Biochemist: What surface does this minibinder cover? Its target is an SDR family NAD(P)-dependent oxidoreductase from Actinomycetes, possibly just one domain.

Target sequence: MLVNNAGTAVTGAFAAVPLPRTLAMMHLNCEALVTLAHLFLSQPEPGDALLNVSSTLAFAPVPNLSVYSATKAFVTSFSESLWYEHKDRGVYVMGLCPGMTATESQPHTGEDVPAGLVQTPEQVVAAALTALRHRKRPTVISPRKNALFATAARNLPRRVVLSTLANDRKPSHEAHPH

Starting binder, 72 residues: SREEFLAMLVLFIQENQAELLELIEAYEDAYYNDDGNEEEVEKAYEDVRPKARKMTREFKIIIEEYERREDQ

Folding the sequences together gives this model.
């Protein structure tokens, strides 16, 4: 299995975030991911698996994460298409959609997140290994309860989704070091 | 134990992702900044594949060894 996880998250109102940071995030989350996927899948070997790391935020527009959520929607859609193209060729492609995960790469969150909503990197990897054993699903949401969010985002009026997510994403920091 | 295995696997994935990203950045530098030196761009692109293949094989070996130990 090759893990394709070359991404970053930029938080804040779109017009207030320096444009180079936003473009760098798009580059890492989309272009670098596509480049690695193309290289790996252009000469596939039997039993190959490709894991594209997306996010639970792929399923809804998110105020103050506008470009980030859009890049993860890109990754999810891309992974589902590749899953279908390869499913009868012995190659498994999936989009992994983790929720909140405790990592050292997020030292500036400053958000009070209930412990029950934050998973470990080990829990994310365990979900990926379970999916790899079965080789059936194009999209894997971790933890599984976050599938309720994806379902709600698809079925609620867009305006309700946006207003709910805007209230949950209030800035806790005014300056992010670069 | 399963917890130790998963922690080792997280570290393996993180280290390999950093290496792959460096190689992709070298490809992108060749592609976007060197104005179409085709030989250099092709070399940078093809340097990524053997690394990605090695990582895939190592990942498979790690998983298979763990599964054999759990079946004993």
């Amino acid at each position: 299995m090759l893990v394709n996880n070359a991404g970053t998250a930029v938080t804040g109102a779109f017009a207030a975030v320096p444009l180079p940071r936003t473009l760098a995030m798009m580059h890492l989350n989309c272009e670098a991911l596509v480049t690695l996927a193309h290289l790996f899948l252009s000469q596939p070997e039997p039993g190959d698996a490709l894991l594209n790391v997306s996010s639970t935020l792929a399923f809804a527009p998110v105020p103050n994460l506008s470009v980030y959520s859009a890049t993860k929607a890109f990754v999810t859609s891309f992974s589902e298409s590749l899953w279908y193209e390869h499913k009868d060729r012995g190659v498994y492609v999936m989009g992994l959609c983790p929720g909140m995960t405790a990592t050292e790469s997020q030292p500036h969150t400053g958000e009070d997140v209930p412990a029950g909503l934050v998973q470990t990197p080990e829990q994310v990897v365990a979900a990926a290994l379970t999916a790899l054993r079965h080789r059936k699903r194009p999209t894997v949401i971790s933890p599984r309860k976050n599938a309720l969010f994806a379902t709600a985002a698809r079925n609620l009026p867009r305006r309700v989704v946006l207003s709910t997510l805007a209230n949950d994403r209030k800035p806790s920091h005014e300056a992010h070091p670069h | 134990s399963r917890e130790e295995f998963l922690a080792m696997l997280v570290l393996f994935i993180q280290e390999n992702q950093a290496e792959l990203l460096e190689l992709i950045e070298a490809y992108e530098d060749a592609y976007y900044n060197d104005d179409g030196n085709e030989e250099e761009v092709e070399k940078a692109y093809e340097d990524v594949r053997p690394k990605a293949r090695k990582m895939t094989r190592e990942f498979k070996i790690i998983i298979e060894e763990y599964e054999r130990r759990e079946d004993q």

Structural biologist: Two binder helices cover a largely hydrophobic patch of target helices and a short strand, edged with charged residues. All structures and outcomes here come from computation, not measurement.

Biochemist: With the starting design as the baseline, what does R49K/A52G/F59A do?

Structural biologist: Predicted binding is greatly reduced. In the baseline's second helix, Arg49 hydrogen-bonds to target Ser42, Ala52 touches target Leu2, and Phe59 lies against target Met1 and Leu129. Shrinking all three may cost packing, but the variant cannot be placed reliably.

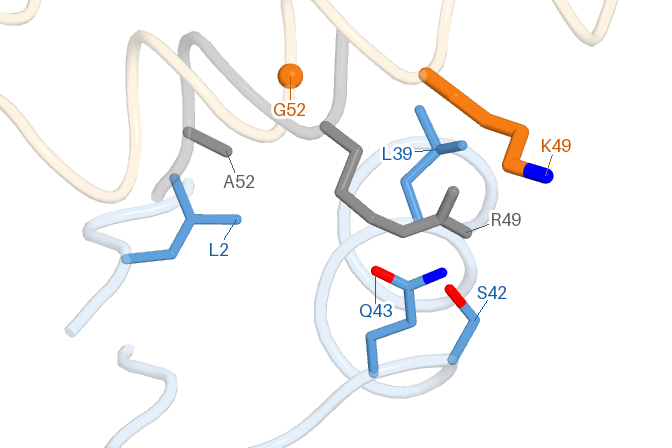
R49K/A52G near target Leu2, Leu39, Ser42 and Gln43, with old side chains gray, new ones orange and target residues blue. These views use one predicted model apiece and draw its polar contacts as dashes; a bond that most other predictions lack is treated as absent in the text.

Biochemist: What about Q17H/F59L?

Structural biologist: It underperforms badly in silico. Gln17, in the binder's first helix, hydrogen-bonds to the backbone of target Val3 and Asn5. Histidine may not reproduce that, but the binding mode is uncertain and Phe59 changes too.

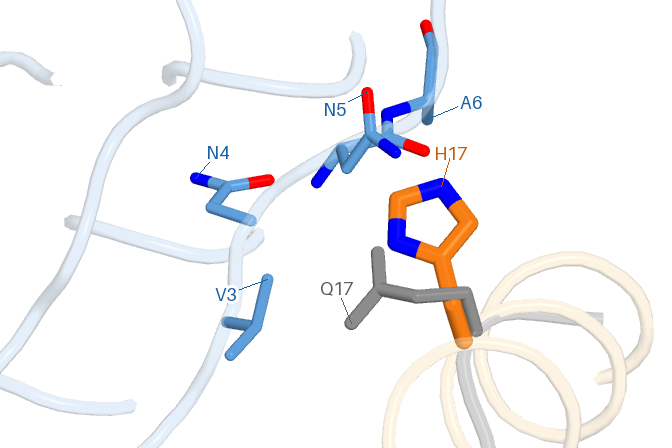
Q17H, overlaid on the baseline pose, near target Val3 and Asn5.

Biochemist: And L6Y/I13A/F59Y?

Structural biologist: The modelled interaction gets much weaker, with no dependable pose. Binder Leu6 originally meets target Glu122 and Ala126, while Ile13 covers target Val3 and Val125. Tyrosine might crowd and alanine leave a gap, though no substitution is isolated.

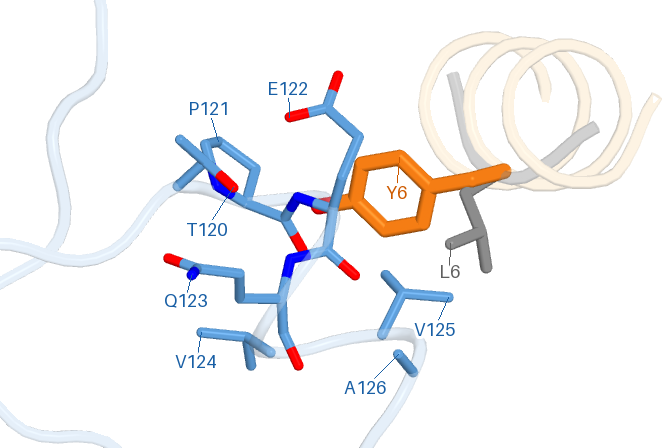
L6Y, overlaid on the baseline pose, near target Glu122 and Ala126.

Biochemist: How does E28H fare?

Structural biologist: It is computed to be strongly favorable and becomes the baseline. Binder Glu28 hydrogen-bonds to target His27 but sits near the target's negatively charged Glu31. Histidine rests against both and hydrogen-bonds to target Thr35, while binder Leu21 gains contact with target Leu28. Relief of charge repulsion probably contributes.

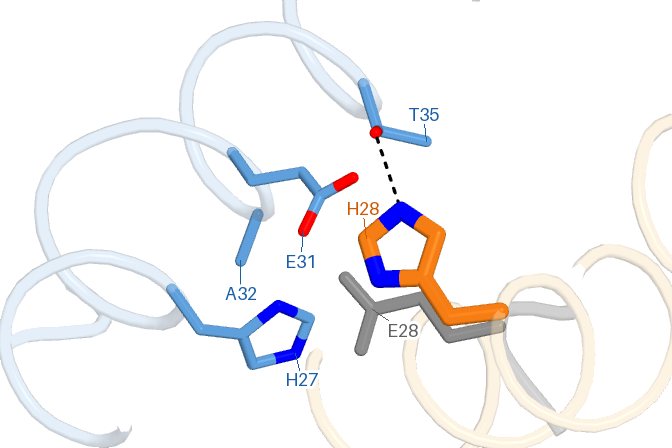
E28H with target His27, Glu31 and Thr35.

Biochemist: What happens with I24A?

Structural biologist: Predicted binding is sharply reduced. Binder Ile24 spans target Ala32, Thr35 and Leu36, whereas alanine reaches only Leu36. Binder His28 also trades its hydrogen bond from Thr35 to Glu31. The isoleucine's bulk apparently seats the binder against this target helix.

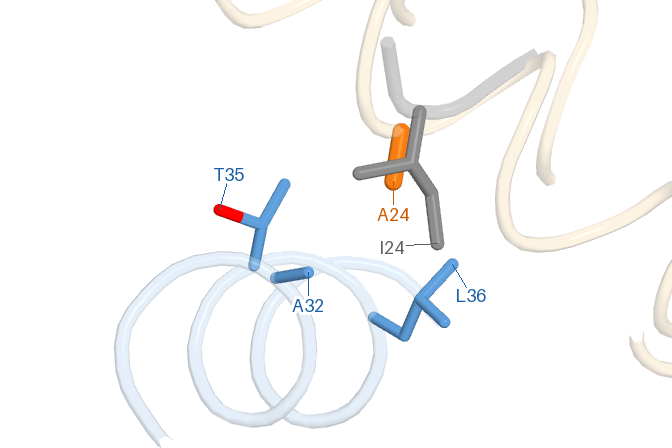
I24A with target Ala32, Thr35 and Leu36.

Biochemist: And I63L?

Structural biologist: It is predicted to be neutral, so Ile63 stays. That isoleucine rests on target Leu129, while leucine only grazes Leu129 and Leu132, suggesting that the exact fit matters little here.

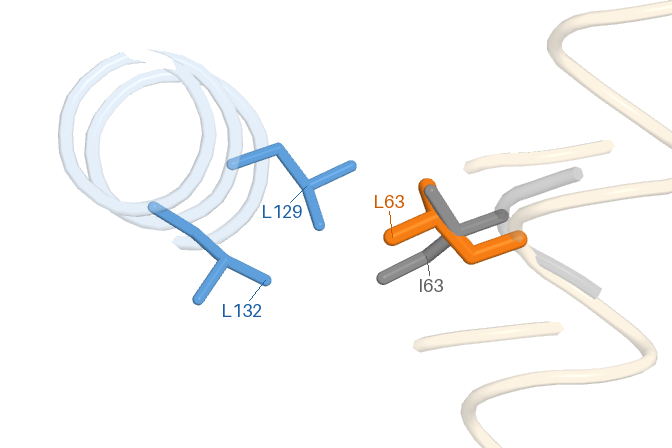
I63L with target Leu129 and Leu132.

Biochemist: What does L20E do?

Structural biologist: It is predicted to be severely deleterious. Binder Leu20 sits against target Leu36, and with glutamate no convincing complex emerges. The likely cost is burying a charge against a hydrophobic surface.

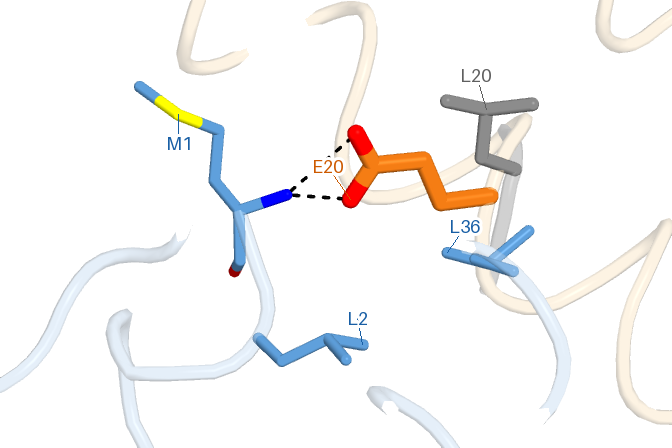
L20E with target Met1, Leu2 and Leu36.

Biochemist: How about R49L/F59R?

Structural biologist: This variant greatly underperforms in silico, and its placement is uncertain. Leucine cannot make Arg49's side-chain hydrogen bond, and arginine would bring charge where Phe59 meets target Met1 and Leu129. Either could be responsible.

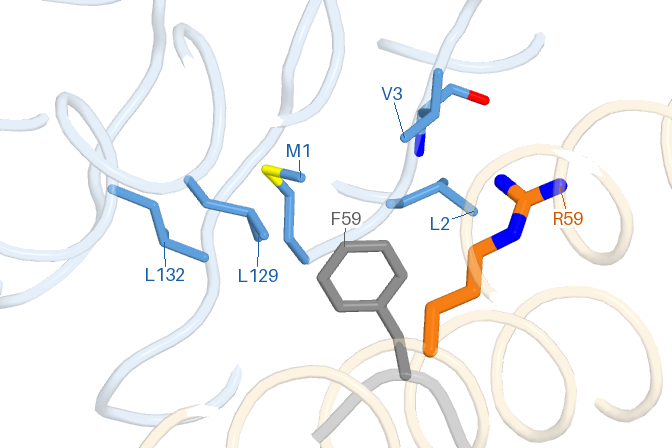
F59R, overlaid on the baseline pose, near target Met1, Val3 and Leu129.

Biochemist: And A52V/F59E/E64D?

Structural biologist: Predicted binding is improved, and all three enter the baseline. Binder position 52 moves its contact from target Leu2 to Leu39. Glu59 gives up phenylalanine's packing on target Met1 and Leu129 but hydrogen-bonds to the backbone of target Val3. Position 64 has no persistent contact either way, and binder Tyr45 adds hydrogen bonds to target His38 and Ser42. The new polar contacts may help, but no substitution can take sole credit.

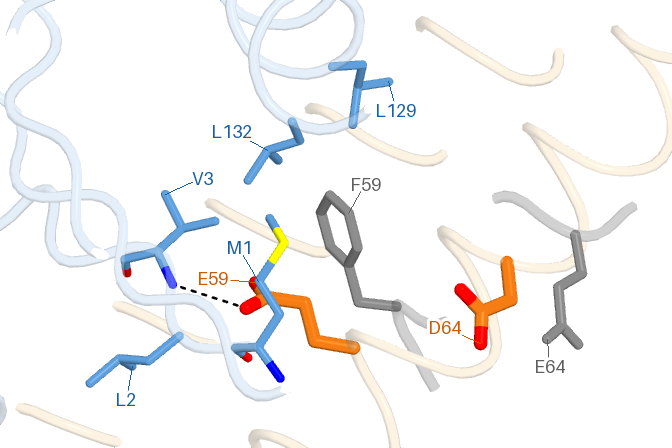
F59E/E64D with target Met1, Val3 and Leu129.

Biochemist: What comes of L20D/Y27L/R49H?

Structural biologist: It is computed to be highly unfavorable, without a trustworthy pose. In the baseline, Leu20, Tyr27 and Arg49 lie against target Leu36, Thr35 and Leu39, respectively, with Arg49 now hydrogen-bonding to target Gln43. Aspartate may repeat the problem of L20E, though the other substitutions could contribute.

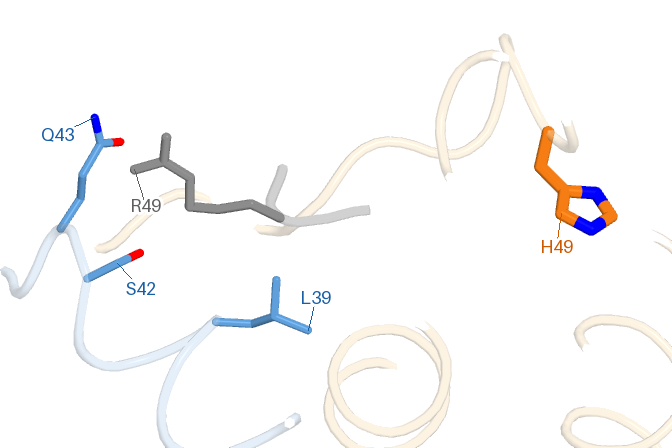
R49H, overlaid on the baseline pose, near target Leu39, Ser42 and Gln43.

Biochemist: What about E67F?

Structural biologist: Predicted binding is essentially unchanged, and the baseline stands. Binder Glu67 only brushes target Leu129 and Arg133. Phenylalanine engages both plus Leu132, and binder Asp71 forms a salt bridge with Arg133. Binder Gln17 and Arg53 lose some contact, perhaps offsetting this.

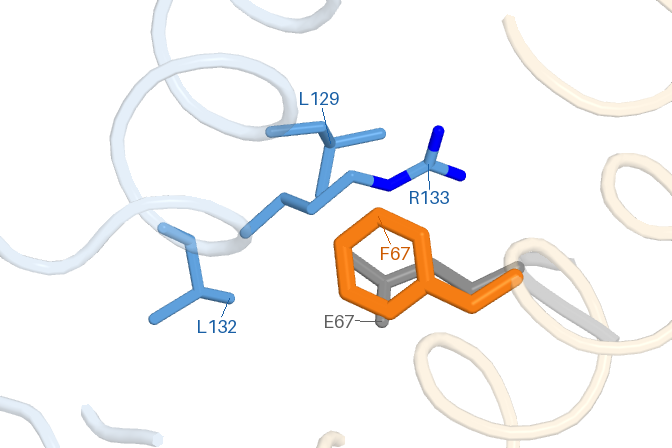
E67F with target Leu129, Leu132 and Arg133.

Biochemist: And L6E/A7L/Q14A?

Structural biologist: The modelled interaction becomes far weaker. Binder Glu6 takes over leucine's contact with target Glu122, plausibly bringing like charges together. Leu7 meets that glutamate more fully than alanine does, and position 14 has no lasting contact before or after. Binder Tyr45 also loses its hydrogen bond to target Ser42, so repulsion is only one candidate.

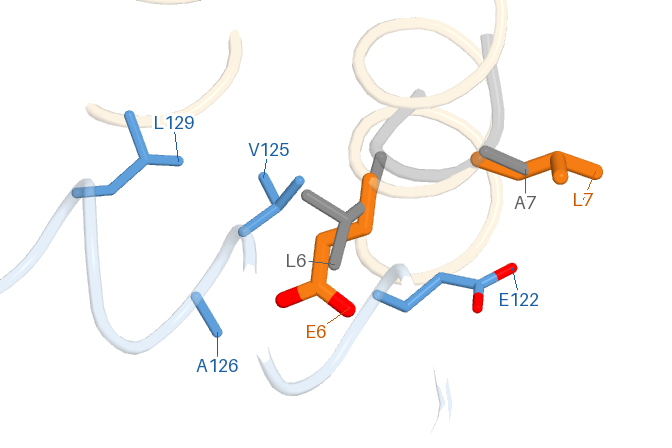
L6E/A7L with target Glu122, Val125 and Ala126.

Biochemist: How does Q17F/H28W compare?

Structural biologist: It is predicted to be neutral and is not kept. Binder Phe17 loses glutamine's hydrogen bond to the target Asn5 backbone but adds packing against Asn4 and Leu36. Binder Trp28, like histidine, avoids negative charge and hydrogen-bonds to target Thr35. Opposing effects could be cancelling.

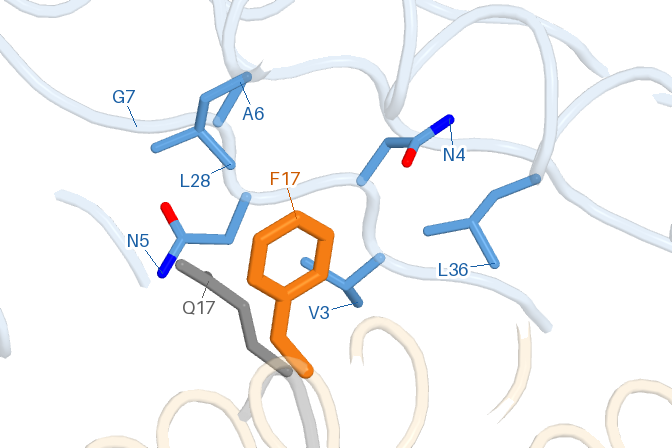
Q17F with target Asn4, Asn5, Ala6 and Leu36.

Biochemist: What does L6F/L20I/D71K do?

Structural biologist: It underperforms heavily in silico. Binder Phe6 reaches target Val125 as well as Glu122, while binder Val10 loses both and Pro121. Ile20 only skims target Leu36, and position 71 still has no stable partner. Crowding by the ring or poorer packing at position 20 could explain it.

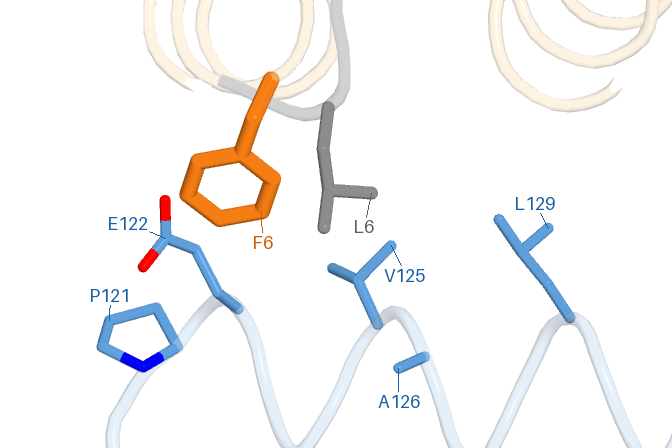
L6F with target Pro121, Glu122 and Val125.

Biochemist: And V10A?

Structural biologist: Predicted binding is about unchanged, so the baseline keeps valine. Binder Val10 touches target Pro121, Glu122 and Val125, and alanine retains only Pro121. Binder Leu9 regains contact with target Leu129, possibly compensating.

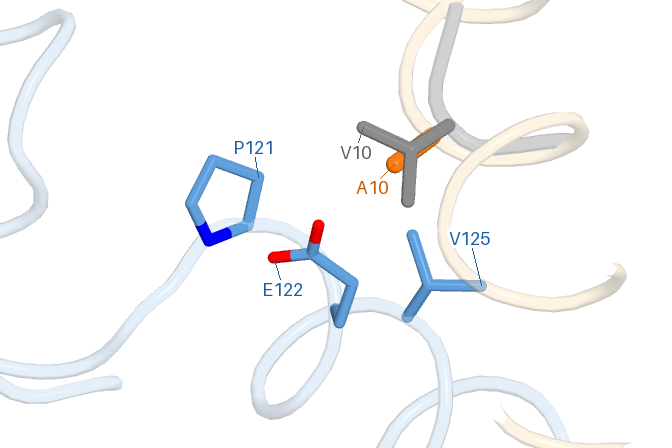
V10A with target Pro121, Glu122 and Val125.

Biochemist: What about V10A/T56A?

Structural biologist: The pair is predicted to be beneficial and becomes the baseline. Ala10 behaves as before. Binder Ala56 loses threonine's packing on target Met1 but keeps the backbone hydrogen bond to it, along with contacts to Leu2 and Phe40. Binder Glu59 and Lys60 now reach target Leu2 and Met1, respectively, although Arg57 loses a salt bridge to target Glu45. Since V10A alone is neutral, T56A seems decisive, at least alongside it, perhaps by letting the helix settle closer.

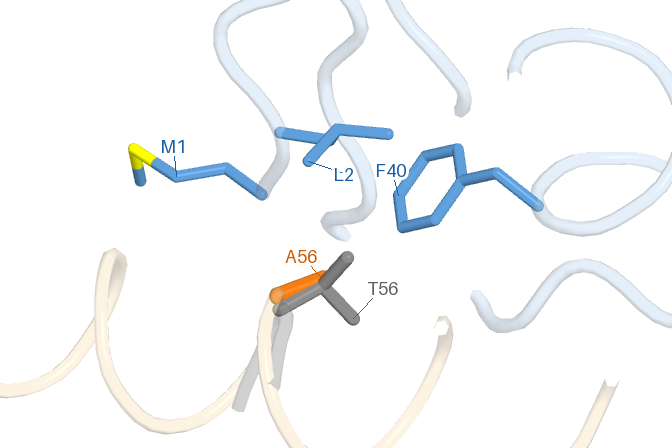
T56A with target Met1, Leu2 and Phe40.

Biochemist: How does L20M fare?

Structural biologist: The modelled interaction holds steady, and leucine stays. Methionine preserves the contact with target Leu36 and adds Leu2, which binder Glu59 stops packing against. A flexible hydrophobic chain seems acceptable here.

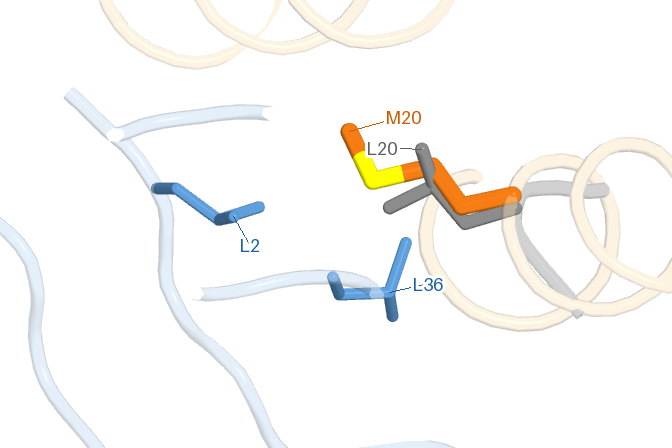
L20M with target Leu2 and Leu36.

Biochemist: Which design is best overall?

Structural biologist: The one carrying V10A/E28H/A52V/T56A/F59E/E64D. Its predicted binding is greatly improved over the start, and its interface is modelled with confidence.

Final sequence: SREEFLAMLALFIQENQAELLELIEAYHDAYYNDDGNEEEVEKAYEDVRPKVRKMAREEKIIIDEYERREDQ

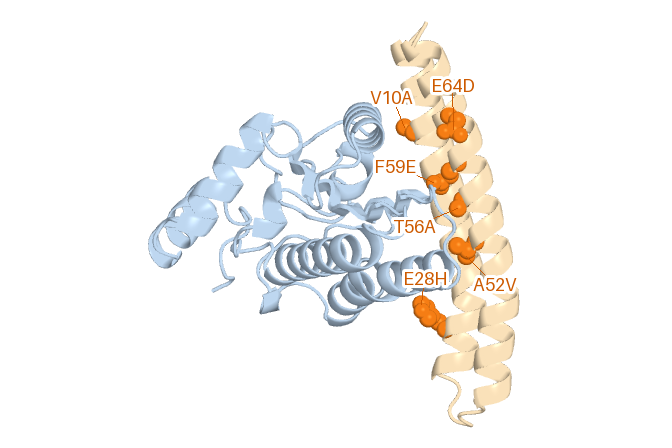
The final complex, with the target pale blue, the binder pale orange and side chains differing from the start as orange spheres.

Biochemist: So what does this target want from a binder?

Structural biologist: The predictions favor hydrophobic bulk against target Leu36, with leucine or methionine at binder position 20 and isoleucine at 24. Beside target Glu31, position 28 does best with a nonacidic side chain that hydrogen-bonds to Thr35, such as histidine.

On the second helix, they favor a small residue at 56, seen together with Ala10. They also favor Val52 against target Leu39 and Glu59 bonding to the target strand, though that evidence comes as a package with Asp64. Binder Tyr45, Arg49 and Arg53 supply polar contacts, including Arg53's salt bridges to target Glu45 and Asp48, but none is tested alone.

The predictions argue against an acid at 20 or 28 and against trimming Ile24. Less certainly, they disfavor replacing Leu6 or Arg49. Extra contact, as at position 67, does not by itself improve predicted binding.